# Design review: an antibody Fv against ORF116

The target is the uncharacterized protein ORF116 of Acidianus filamentous virus 1: MGSYLLNGFSPAMLASGHSVVFFNQIPDVMLCGALTSDELVNAIGHKSTINLINRICQTNLKENRIQVMLQDGDEAFIVVVTERLEEGKVLSDEEITKMFEDGKIKIYYARVHSVV

The starting antibody variable domains are: VH: QVQLVQSGAEVKKPGSSVKVSCKASGYTFTSYNISWVRQAPGQGLEYLGYIQTYLDKANYNEKFKGRVTITADKSTSTAYMELSSLRSEDTAVYYCARGLVYSPSERNKPVWGQGTMVTVSS VL: DVVMTQSPLSLPVTLGQPASISCRSSQSLAFSKILNNVNWFQQRPGQSPRRLIYKIKNRDSGVPDRFSGSGSGTDFTLKISRVEAEDVGVYYCMQFIDYPLTFGQGTKLEIK

Co-folded model of the target and the binder:
Amino acid sequence: MGSYLLNGFSPAMLASGHSVVFFNQIPDVMLCGALTSDELVNAIGHKSTINLINRICQTNLKENRIQVMLQDGDEAFIVVVTERLEEGKVLSDEEITKMFEDGKIKIYYARVHSVV
Amino acid sequence: QVQLVQSGAEVKKPGSSVKVSCKASGYTFTSYNISWVRQAPGQGLEYLGYIQTYLDKANYNEKFKGRVTITADKSTSTAYMELSSLRSEDTAVYYCARGLVYSPSERNKPVWGQGTMVTVSS
Amino acid sequence: DVVMTQSPLSLPVTLGQPASISCRSSQSLAFSKILNNVNWFQQRPGQSPRRLIYKIKNRDSGVPDRFSGSGSGTDFTLKISRVEAEDVGVYYCMQFIDYPLTFGQGTKLEIK
């Protein structure tokens, strides 16, 4: 059972064809708390998203383009940026704040339960 | 040495506002969130909200939404909490704290200000 | 909001004897294996609060080893193996798994 940092979710990520996934929208501070764990596996390959998270949480993540298959009992922290960003983009504090105000950055917690 | 020094005690009338300052020293101000917590006389601790000092983004306990404003001035390393439309039940000691929000390690253990007594009476 | 309920609210203890303080949450704090975080604070008379325990069982530096934390799910405990005179004060549990941060009501520890 693993904990993953993702920039998106697709049903194709589910290892079982029979899964229930529960999603909670969470505040950014809970993401920042999760980033203090050595158990969290970063699977975000988009450099601009990594730059954004590093600004929000004052962390040092590097992009890590890997494919993840979510198993029963796995959890994920999913950072959704609804505005397309150029690769490697670094936003200013003011730009990040405005994106939060505009609902352009949303963070979800997901838990996977495989059925049967 | 990490230190949070708050402004002095205040006596206020119902319906007015109070603004409490919290000056930080001994560390990089923008590296930590600042939280505000209050304690009514003889009562427990109640969370008001926090500010992400790096982003200048405040987050509030919904119970106080519309009455509390939390701000920071990076140039003076000072956080502020303003509470408006004061009532007698707002009489409390108000604390600022660094590292209260998601500081789960020894390196980030919370540092508290000395507290600011705010008395609301007619 | 997550409600943290402490028991007892008043705890008179004979010097040198053990003390135990219970904290129960209104919902499970273990929904994420990496976000499970219950803290314990001590507030001595006339002072600001001080953290004793973070992440359920980890002592902060400078906290005597007579203090220990335990728990899971909804039930958490702070124990003092041998109460000393300096332990007088009010003890609070706190959660930060769901916003806003919430504290227990406090347990006032006194020497009999």

Binder residues carry H: for the heavy chain or L: for the light chain, and target residues have no prefix. Numbering is sequential along each chain.

At the start, the heavy-chain loops CDR-H2 and CDR-H3 meet a helical surface bearing D28, V29, C32, R55 and I56. CDR-L1 covers a largely nonpolar patch formed by M30, A34, L40 and F77, and hydrogen bonds to the strand residues E75, Y109 and R111. All structures and effects here are computed predictions, plausible but untested by experiment. Each variant is built on the best design so far, the incumbent, and compared with it.

## Variant 1: H:Q52R + L:S32F + L:I34T

These mutations are expected to hurt, and the starting design stays. They replace the H:Q52 hydrogen bond partner of D28, remove the L:S32 hydroxyl that bonds to E75, and shrink L:I34 against A34, S37, L40 and F77. The variant cannot be placed reliably on the target, so its contacts are unknown.

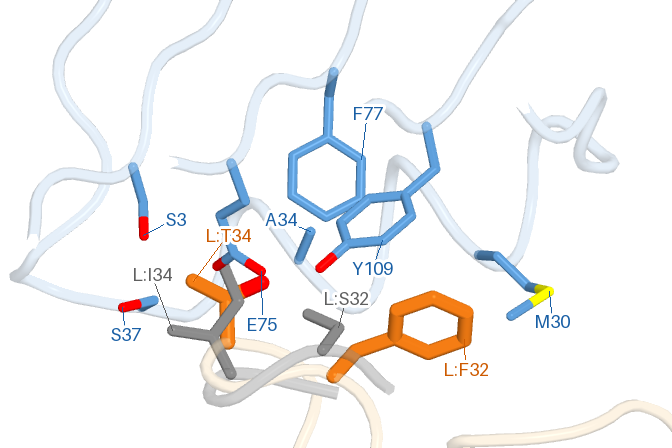
L:I34T and L:S32F near A34, E75 and F77, with old side chains gray, new ones orange and target residues blue. In every panel, a dashed line is a polar contact in that particular model; the discussion ignores those that don't recur across predictions.

## Variant 2: H:N33V + L:I34H

The pair is predicted to bind more weakly and is dropped. H:N33 has no stable contact to lose, whereas L:I34 sits in the nonpolar patch. A rigid, polar ring may fit badly there, but no dependable pose supports that inference.

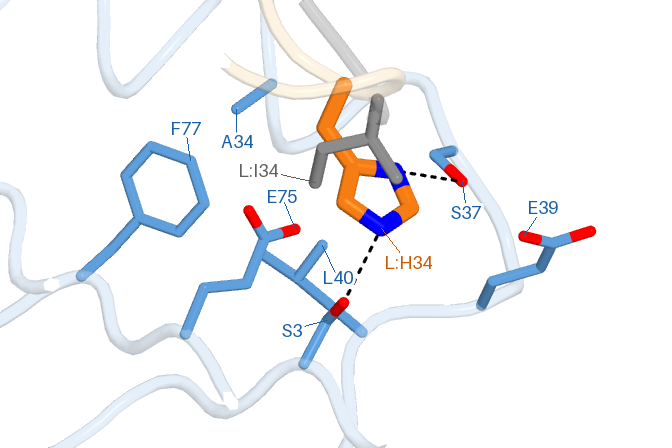
L:I34H beside A34, S37, L40 and F77.

## Variant 3: H:S31H + H:P104N

The predicted effect is neutral, so neither mutation is kept. H:S31 only grazes Q58, while histidine rests against it and forms a backbone hydrogen bond. H:N104 bonds to T36, which proline does not engage. These added contacts bring no net gain.

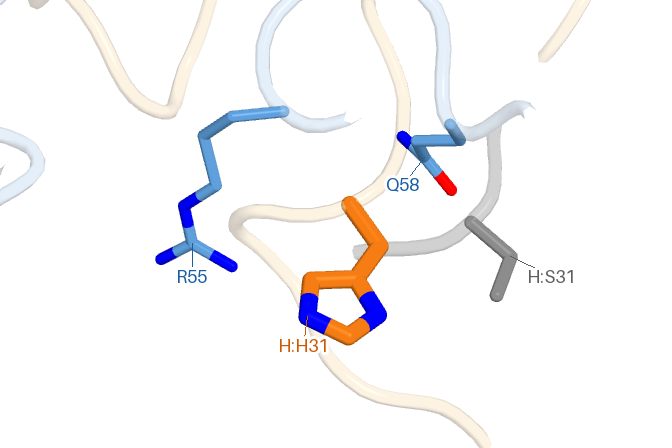
H:S31H with R55 and Q58.

## Variant 4: H:Y102M + L:L35W

This variant is expected to be a weaker binder and is set aside. In the incumbent, H:Y102 covers V29 and C32, and L:L35 lies against M30, A34 and F77. Tryptophan may be too bulky for that space, though the new arrangement is uncertain and either mutation could be responsible.

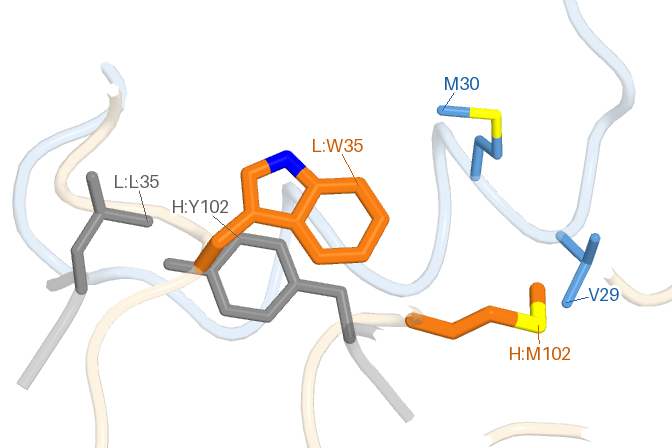
H:Y102M and L:L35W near V29 and M30, with the old binder overlaid on the new pose.

## Variant 5: H:L55F + L:I34V

The pair is predicted to bind more tightly and becomes the incumbent. H:L55 contacts only I56, whereas phenylalanine also reaches L52, R55, T97, F100 and E101. The smaller L:V34 keeps A34, S37 and F77 but releases L40. The ring's wider coverage is a plausible source of the gain, although it is not tested alone.

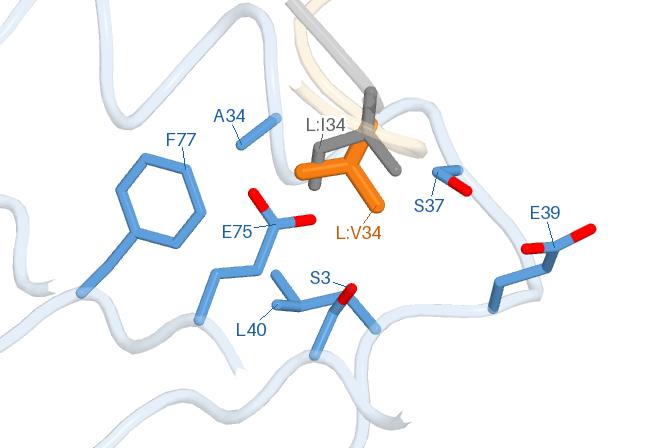
L:I34V among A34, S37, L40 and F77.

## Variant 6: H:S31H + H:K57V + L:F31D

The predicted effect is strongly negative, and the incumbent stands. Beforehand, H:S31 bonds to Q58 through its backbone, H:K57 brushes F100, and L:F31 leans on Y109 with a backbone bond to R111. No trustworthy pose emerges afterward. Since H:S31H is tolerated in variant 3, suspicion falls on the other mutations, both of which make the binder more negative.

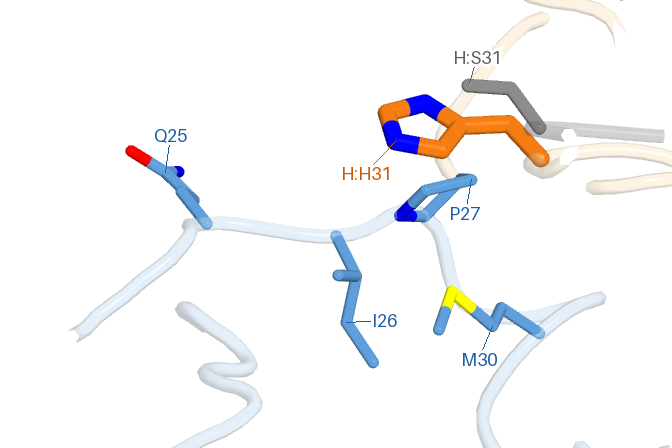
H:S31H near Q25, I26, P27 and M30, with the old binder overlaid on the new pose.

## Variant 7: L:N37Y + L:I97D

Predicted binding is about the same, and neither mutation is adopted. L:N37 skims G33, while the longer tyrosine reaches T36. Position L:97 remains at the fringe of M30, perhaps too peripheral for its new charge to matter.

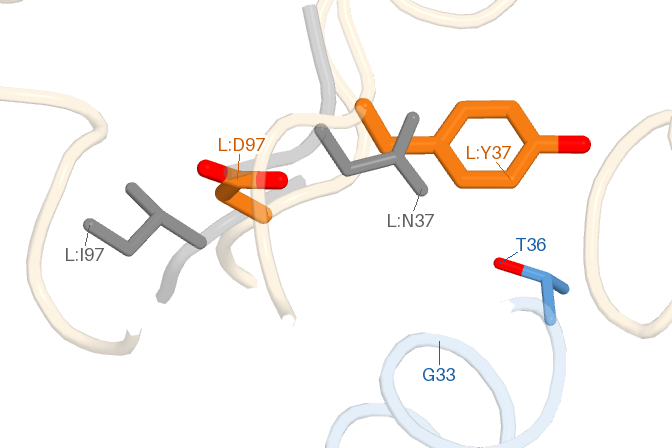
L:N37Y and L:I97D with G33 and T36.

## Variant 8: L:F31E + L:K33F

These mutations are expected to make little difference and are not retained. L:E31 trades Y109 packing and a backbone bond to R111 for a salt bridge with R111. L:F33 trades hydrogen bonds to M1 and E75 for packing along M1, G2 and S3. The exchanges may cancel, and an acid at L:31 is evidently tolerable in this setting.

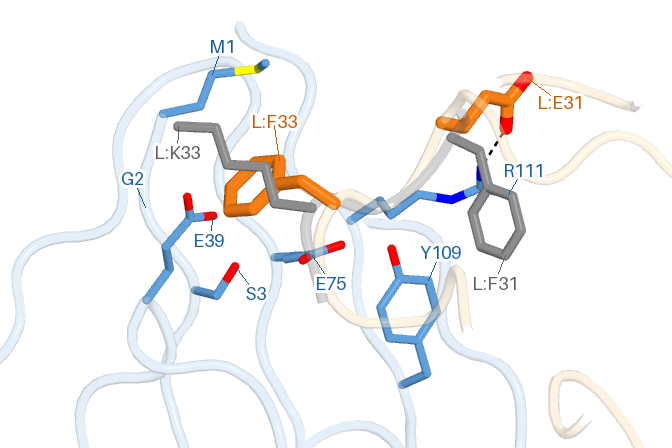
L:K33F and L:F31E near M1, S3, Y109 and R111.

## Variant 9: H:Y54R + L:A30I

This combination is expected to help slightly and is carried forward. H:Y54 rests on R55, while arginine lies against Q58 and forms a salt bridge with D93. Its charge also sits close to R55, which may offset part of the benefit. L:I30 makes only glancing contact with R111, where alanine has no steady partner.

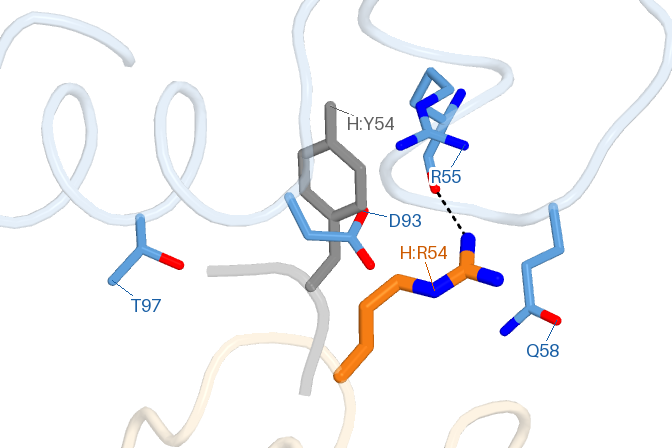
H:Y54R among R55, Q58, D93 and T97.

## Variant 10: H:Y102L + H:R107N

The predicted effect is negligible, leaving the incumbent in place. Leucine keeps the packing of H:Y102 on C32 but loses G33 and the hydrogen bond to the C32 backbone. H:N107 gives up a marginal touch on T36. A new bond from H:S103 to the G33 backbone may compensate.

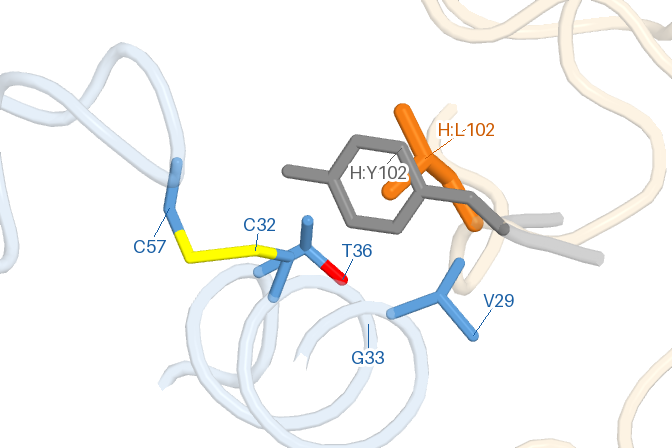
H:Y102L beside C32, G33 and T36.

## Variant 11: H:V101P + H:S103D

This variant is expected to bind about as well as the incumbent and is not kept. Proline preserves the nonpolar contact of H:V101 with V29. H:D103 only just reaches T36, adding little over a serine with no steady contact.

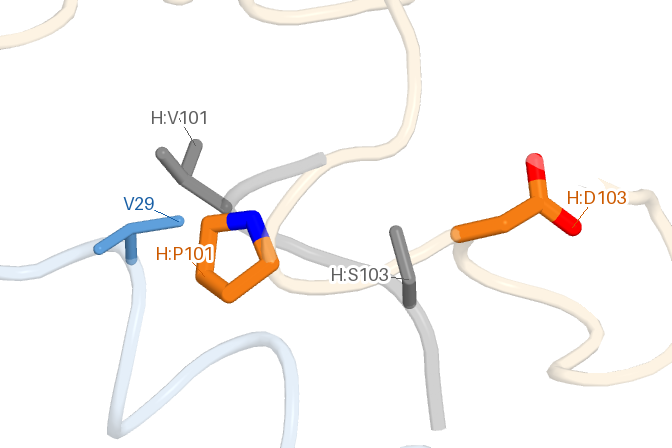
H:V101P and H:S103D with V29.

## Variant 12: H:Q52R + H:Y102R + L:Y99F

The combination is predicted to bind far more weakly and is rejected. In the incumbent, H:Q52 engages D28 and V29, H:Y102 engages C32 and G33, and L:Y99 has no steady partner. The new contacts cannot be assigned with confidence. H:Q52R also appears in variant 1, suggesting that arginine fits poorly here despite the nearby acidic D28.

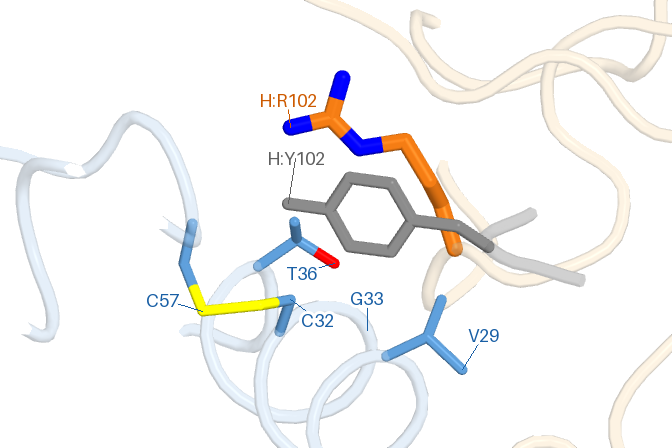
H:Y102R near V29, C32, G33 and T36.

## Variant 13: H:N33F

This mutation is expected to help slightly and joins the incumbent. The CDR-H1 asparagine hardly reaches V29, whereas phenylalanine settles against V29 and C32. As the only change, it earns the credit, probably by covering nonpolar helix surface. Nearby, the H:S103 backbone gains bonds to G33 and T36.

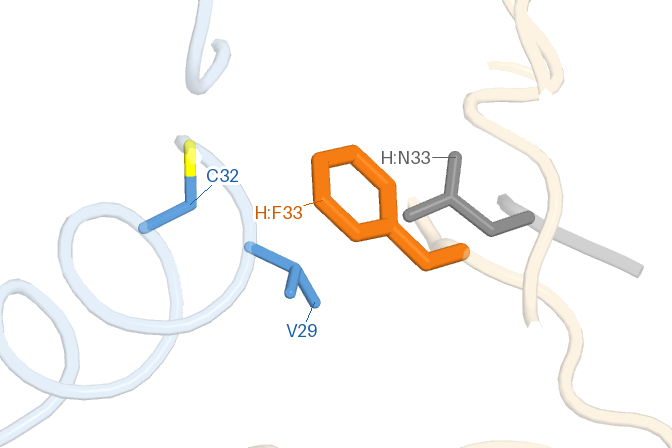
H:N33F against V29 and C32.

## Variant 14: L:F31Y + L:V34N

Predicted binding is essentially unchanged, so the incumbent remains. L:Y31 keeps the backbone bond to R111 but leaves M1. L:N34 retains most of valine's packing and adds hydrogen bonds to S3, S37 and E75. Those bonds may just repay the cost of taking an amide out of water.

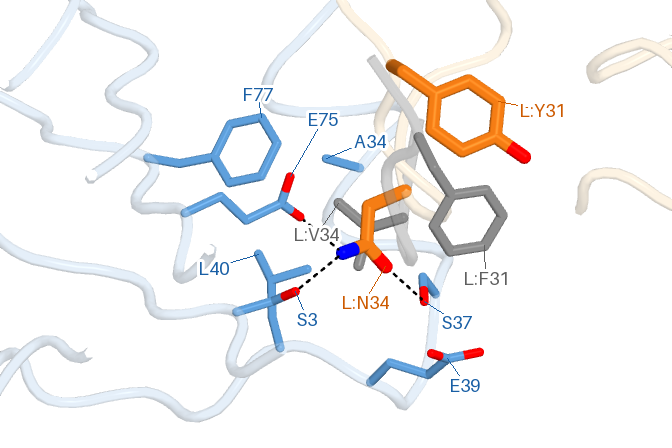
L:V34N and L:F31Y with S3, S37, E75 and F77.

## Variant 15: H:T30H + H:Q52H + L:L35M

This variant is expected to be a stronger binder and takes over as incumbent. H:H52 exchanges glutamine's bond to D28 for packing on I56 and a bond to its backbone, while H:F33 gains contact with D28. H:H30 loses threonine's backbone bond to Q58, and L:M35 meets M30, F77 and Y109 just as leucine does. The contacts point toward H:Q52H, but its contribution is not isolated.

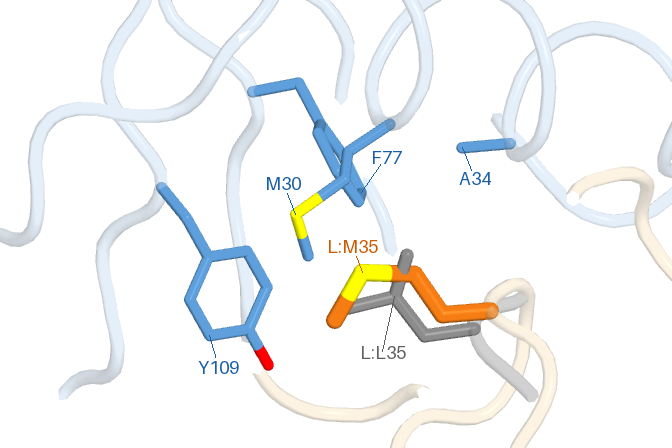
L:L35M among M30, A34, F77 and Y109.

## Variant 16: H:N108S + L:Y99I

The predicted effect is negative, and both mutations are discarded. H:S108 loses a faint contact with T36, while L:I99 keeps tyrosine's contact with P27 and adds M30. These local changes do not explain the decline, though the loss of the L:K33 bonds to M1 and E75 may contribute.

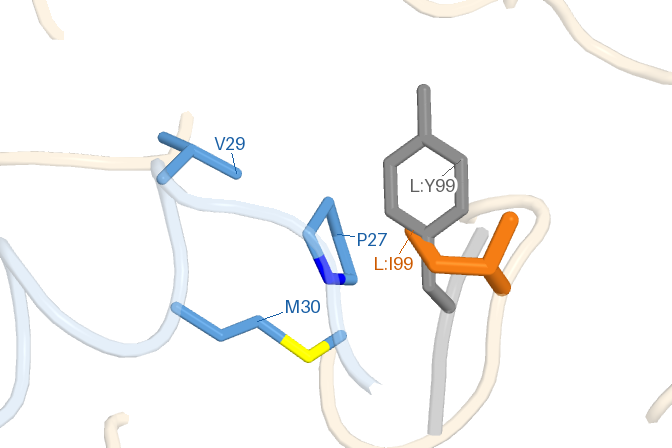
L:Y99I beside P27, V29 and M30.

## Variant 17: H:Y102R + H:P110E + L:M35L

Together these are expected neither to help nor to hurt, and none is kept. H:R102 retains T36, loses G33 and bonds to the C57 backbone. Position H:110 stays off the target, and L:L35 matches methionine's contacts. Tolerance of H:R102 here strengthens the case against H:Q52R in variant 12.

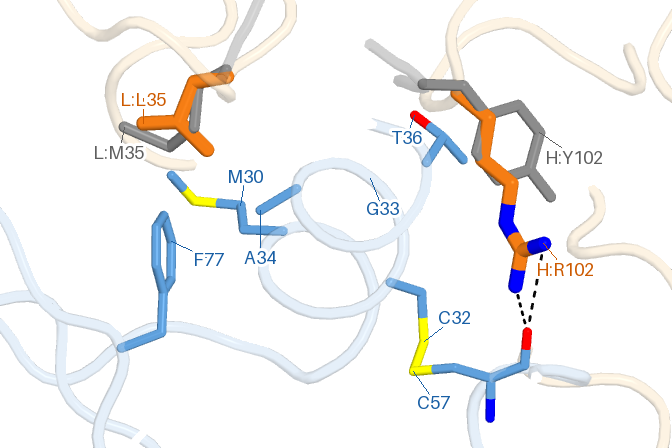
L:M35L and H:Y102R with M30, T36, C57 and F77.

## Variant 18: H:F55L + L:V34L

The pair is predicted to bind about equally well and is not adopted. H:L55 keeps D93 and I96, loses I56 and F100, and gains a backbone bond to T97. L:L34 gains S3 while leaving E39 and F77. The ring at H:55 thus seems dispensable in this context, which tempers the reading of variant 5.

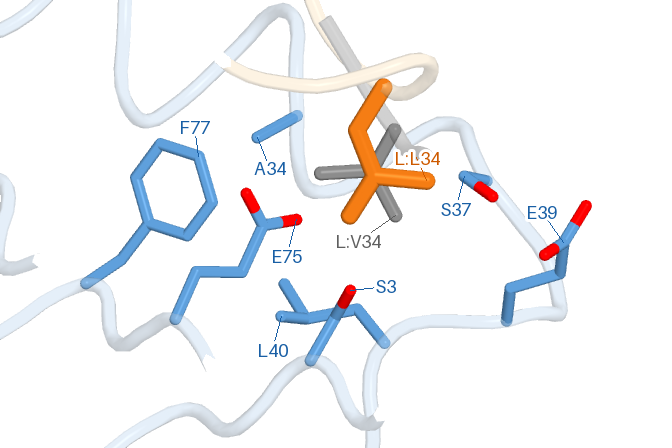
L:V34L among S3, A34, L40 and F77.

## Variant 19: H:F33N + H:R54H

The predicted effect is probably negative, and the incumbent is retained. Asparagine gives up the ring's packing on D28, V29 and C32 for a slight touch on Q58. H:H54 rests on Q58 without arginine's salt bridge to D93. Both losses are consistent with the small gains in variants 9 and 13.

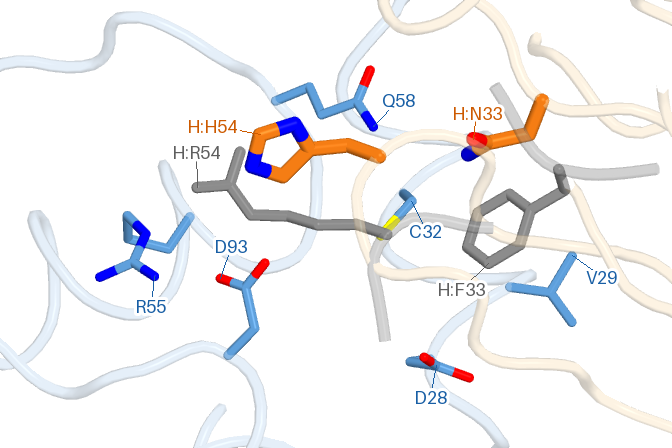
H:R54H and H:F33N near V29, C32, Q58 and D93.

## The final design

The best design is variant 15, which carries H:T30H + H:N33F + H:Q52H + H:Y54R + H:L55F + L:A30I + L:I34V + L:L35M. It is predicted to bind far more tightly than the start, with moderate confidence in the modelled interface.

Its sequence is: VH: QVQLVQSGAEVKKPGSSVKVSCKASGYTFHSYFISWVRQAPGQGLEYLGYIHTRFDKANYNEKFKGRVTITADKSTSTAYMELSSLRSEDTAVYYCARGLVYSPSERNKPVWGQGTMVTVSS VL: DVVMTQSPLSLPVTLGQPASISCRSSQSLIFSKVMNNVNWFQQRPGQSPRRLIYKIKNRDSGVPDRFSGSGSGTDFTLKISRVEAEDVGVYYCMQFIDYPLTFGQGTKLEIK

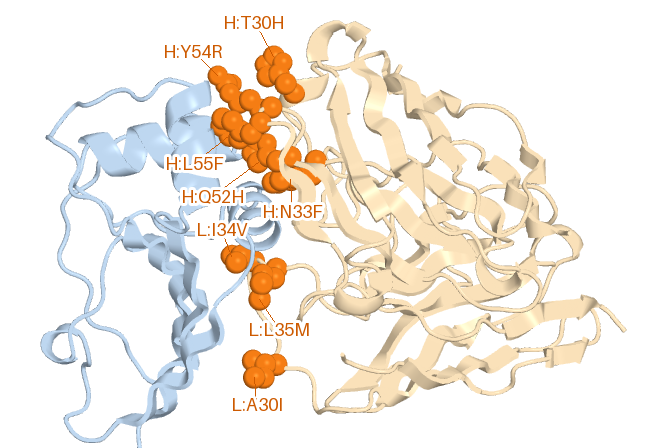
The final complex, with the target pale blue, the binder pale orange and side chains that differ from the start as orange spheres.

## What this target wants

On the heavy chain, the predictions favor nonpolar cover for the helix bearing V29 and C32. Phenylalanine at H:33 has the most direct support, with H:Y50 and H:V101 also covering V29. The favored combinations place histidine at H:52 against I56, arginine at H:54 opposite D93, and a sizeable hydrophobic residue at H:55 near I96 and F100. H:K57 and the framework residue H:K74 supply salt bridges to D28 and D93, respectively.

On the light chain, the predictions favor valine or leucine at L:34, although a hydrogen-bonded asparagine also fits. Methionine or leucine suits L:35 against M30, F77 and Y109. The hydrogen bonds from L:31 through L:33 to R111, E75 and M1 appear worth preserving.

Arginine at H:52 is the clearest thing to avoid. Tryptophan at L:35, threonine or histidine at L:34, aspartate at L:31, and replacements of L:S32, L:Y99 or H:K57 also warrant caution, though each appears only alongside other mutations. H:102 accepts varied side chains, and adding side-chain contacts around T36 brings little predicted benefit.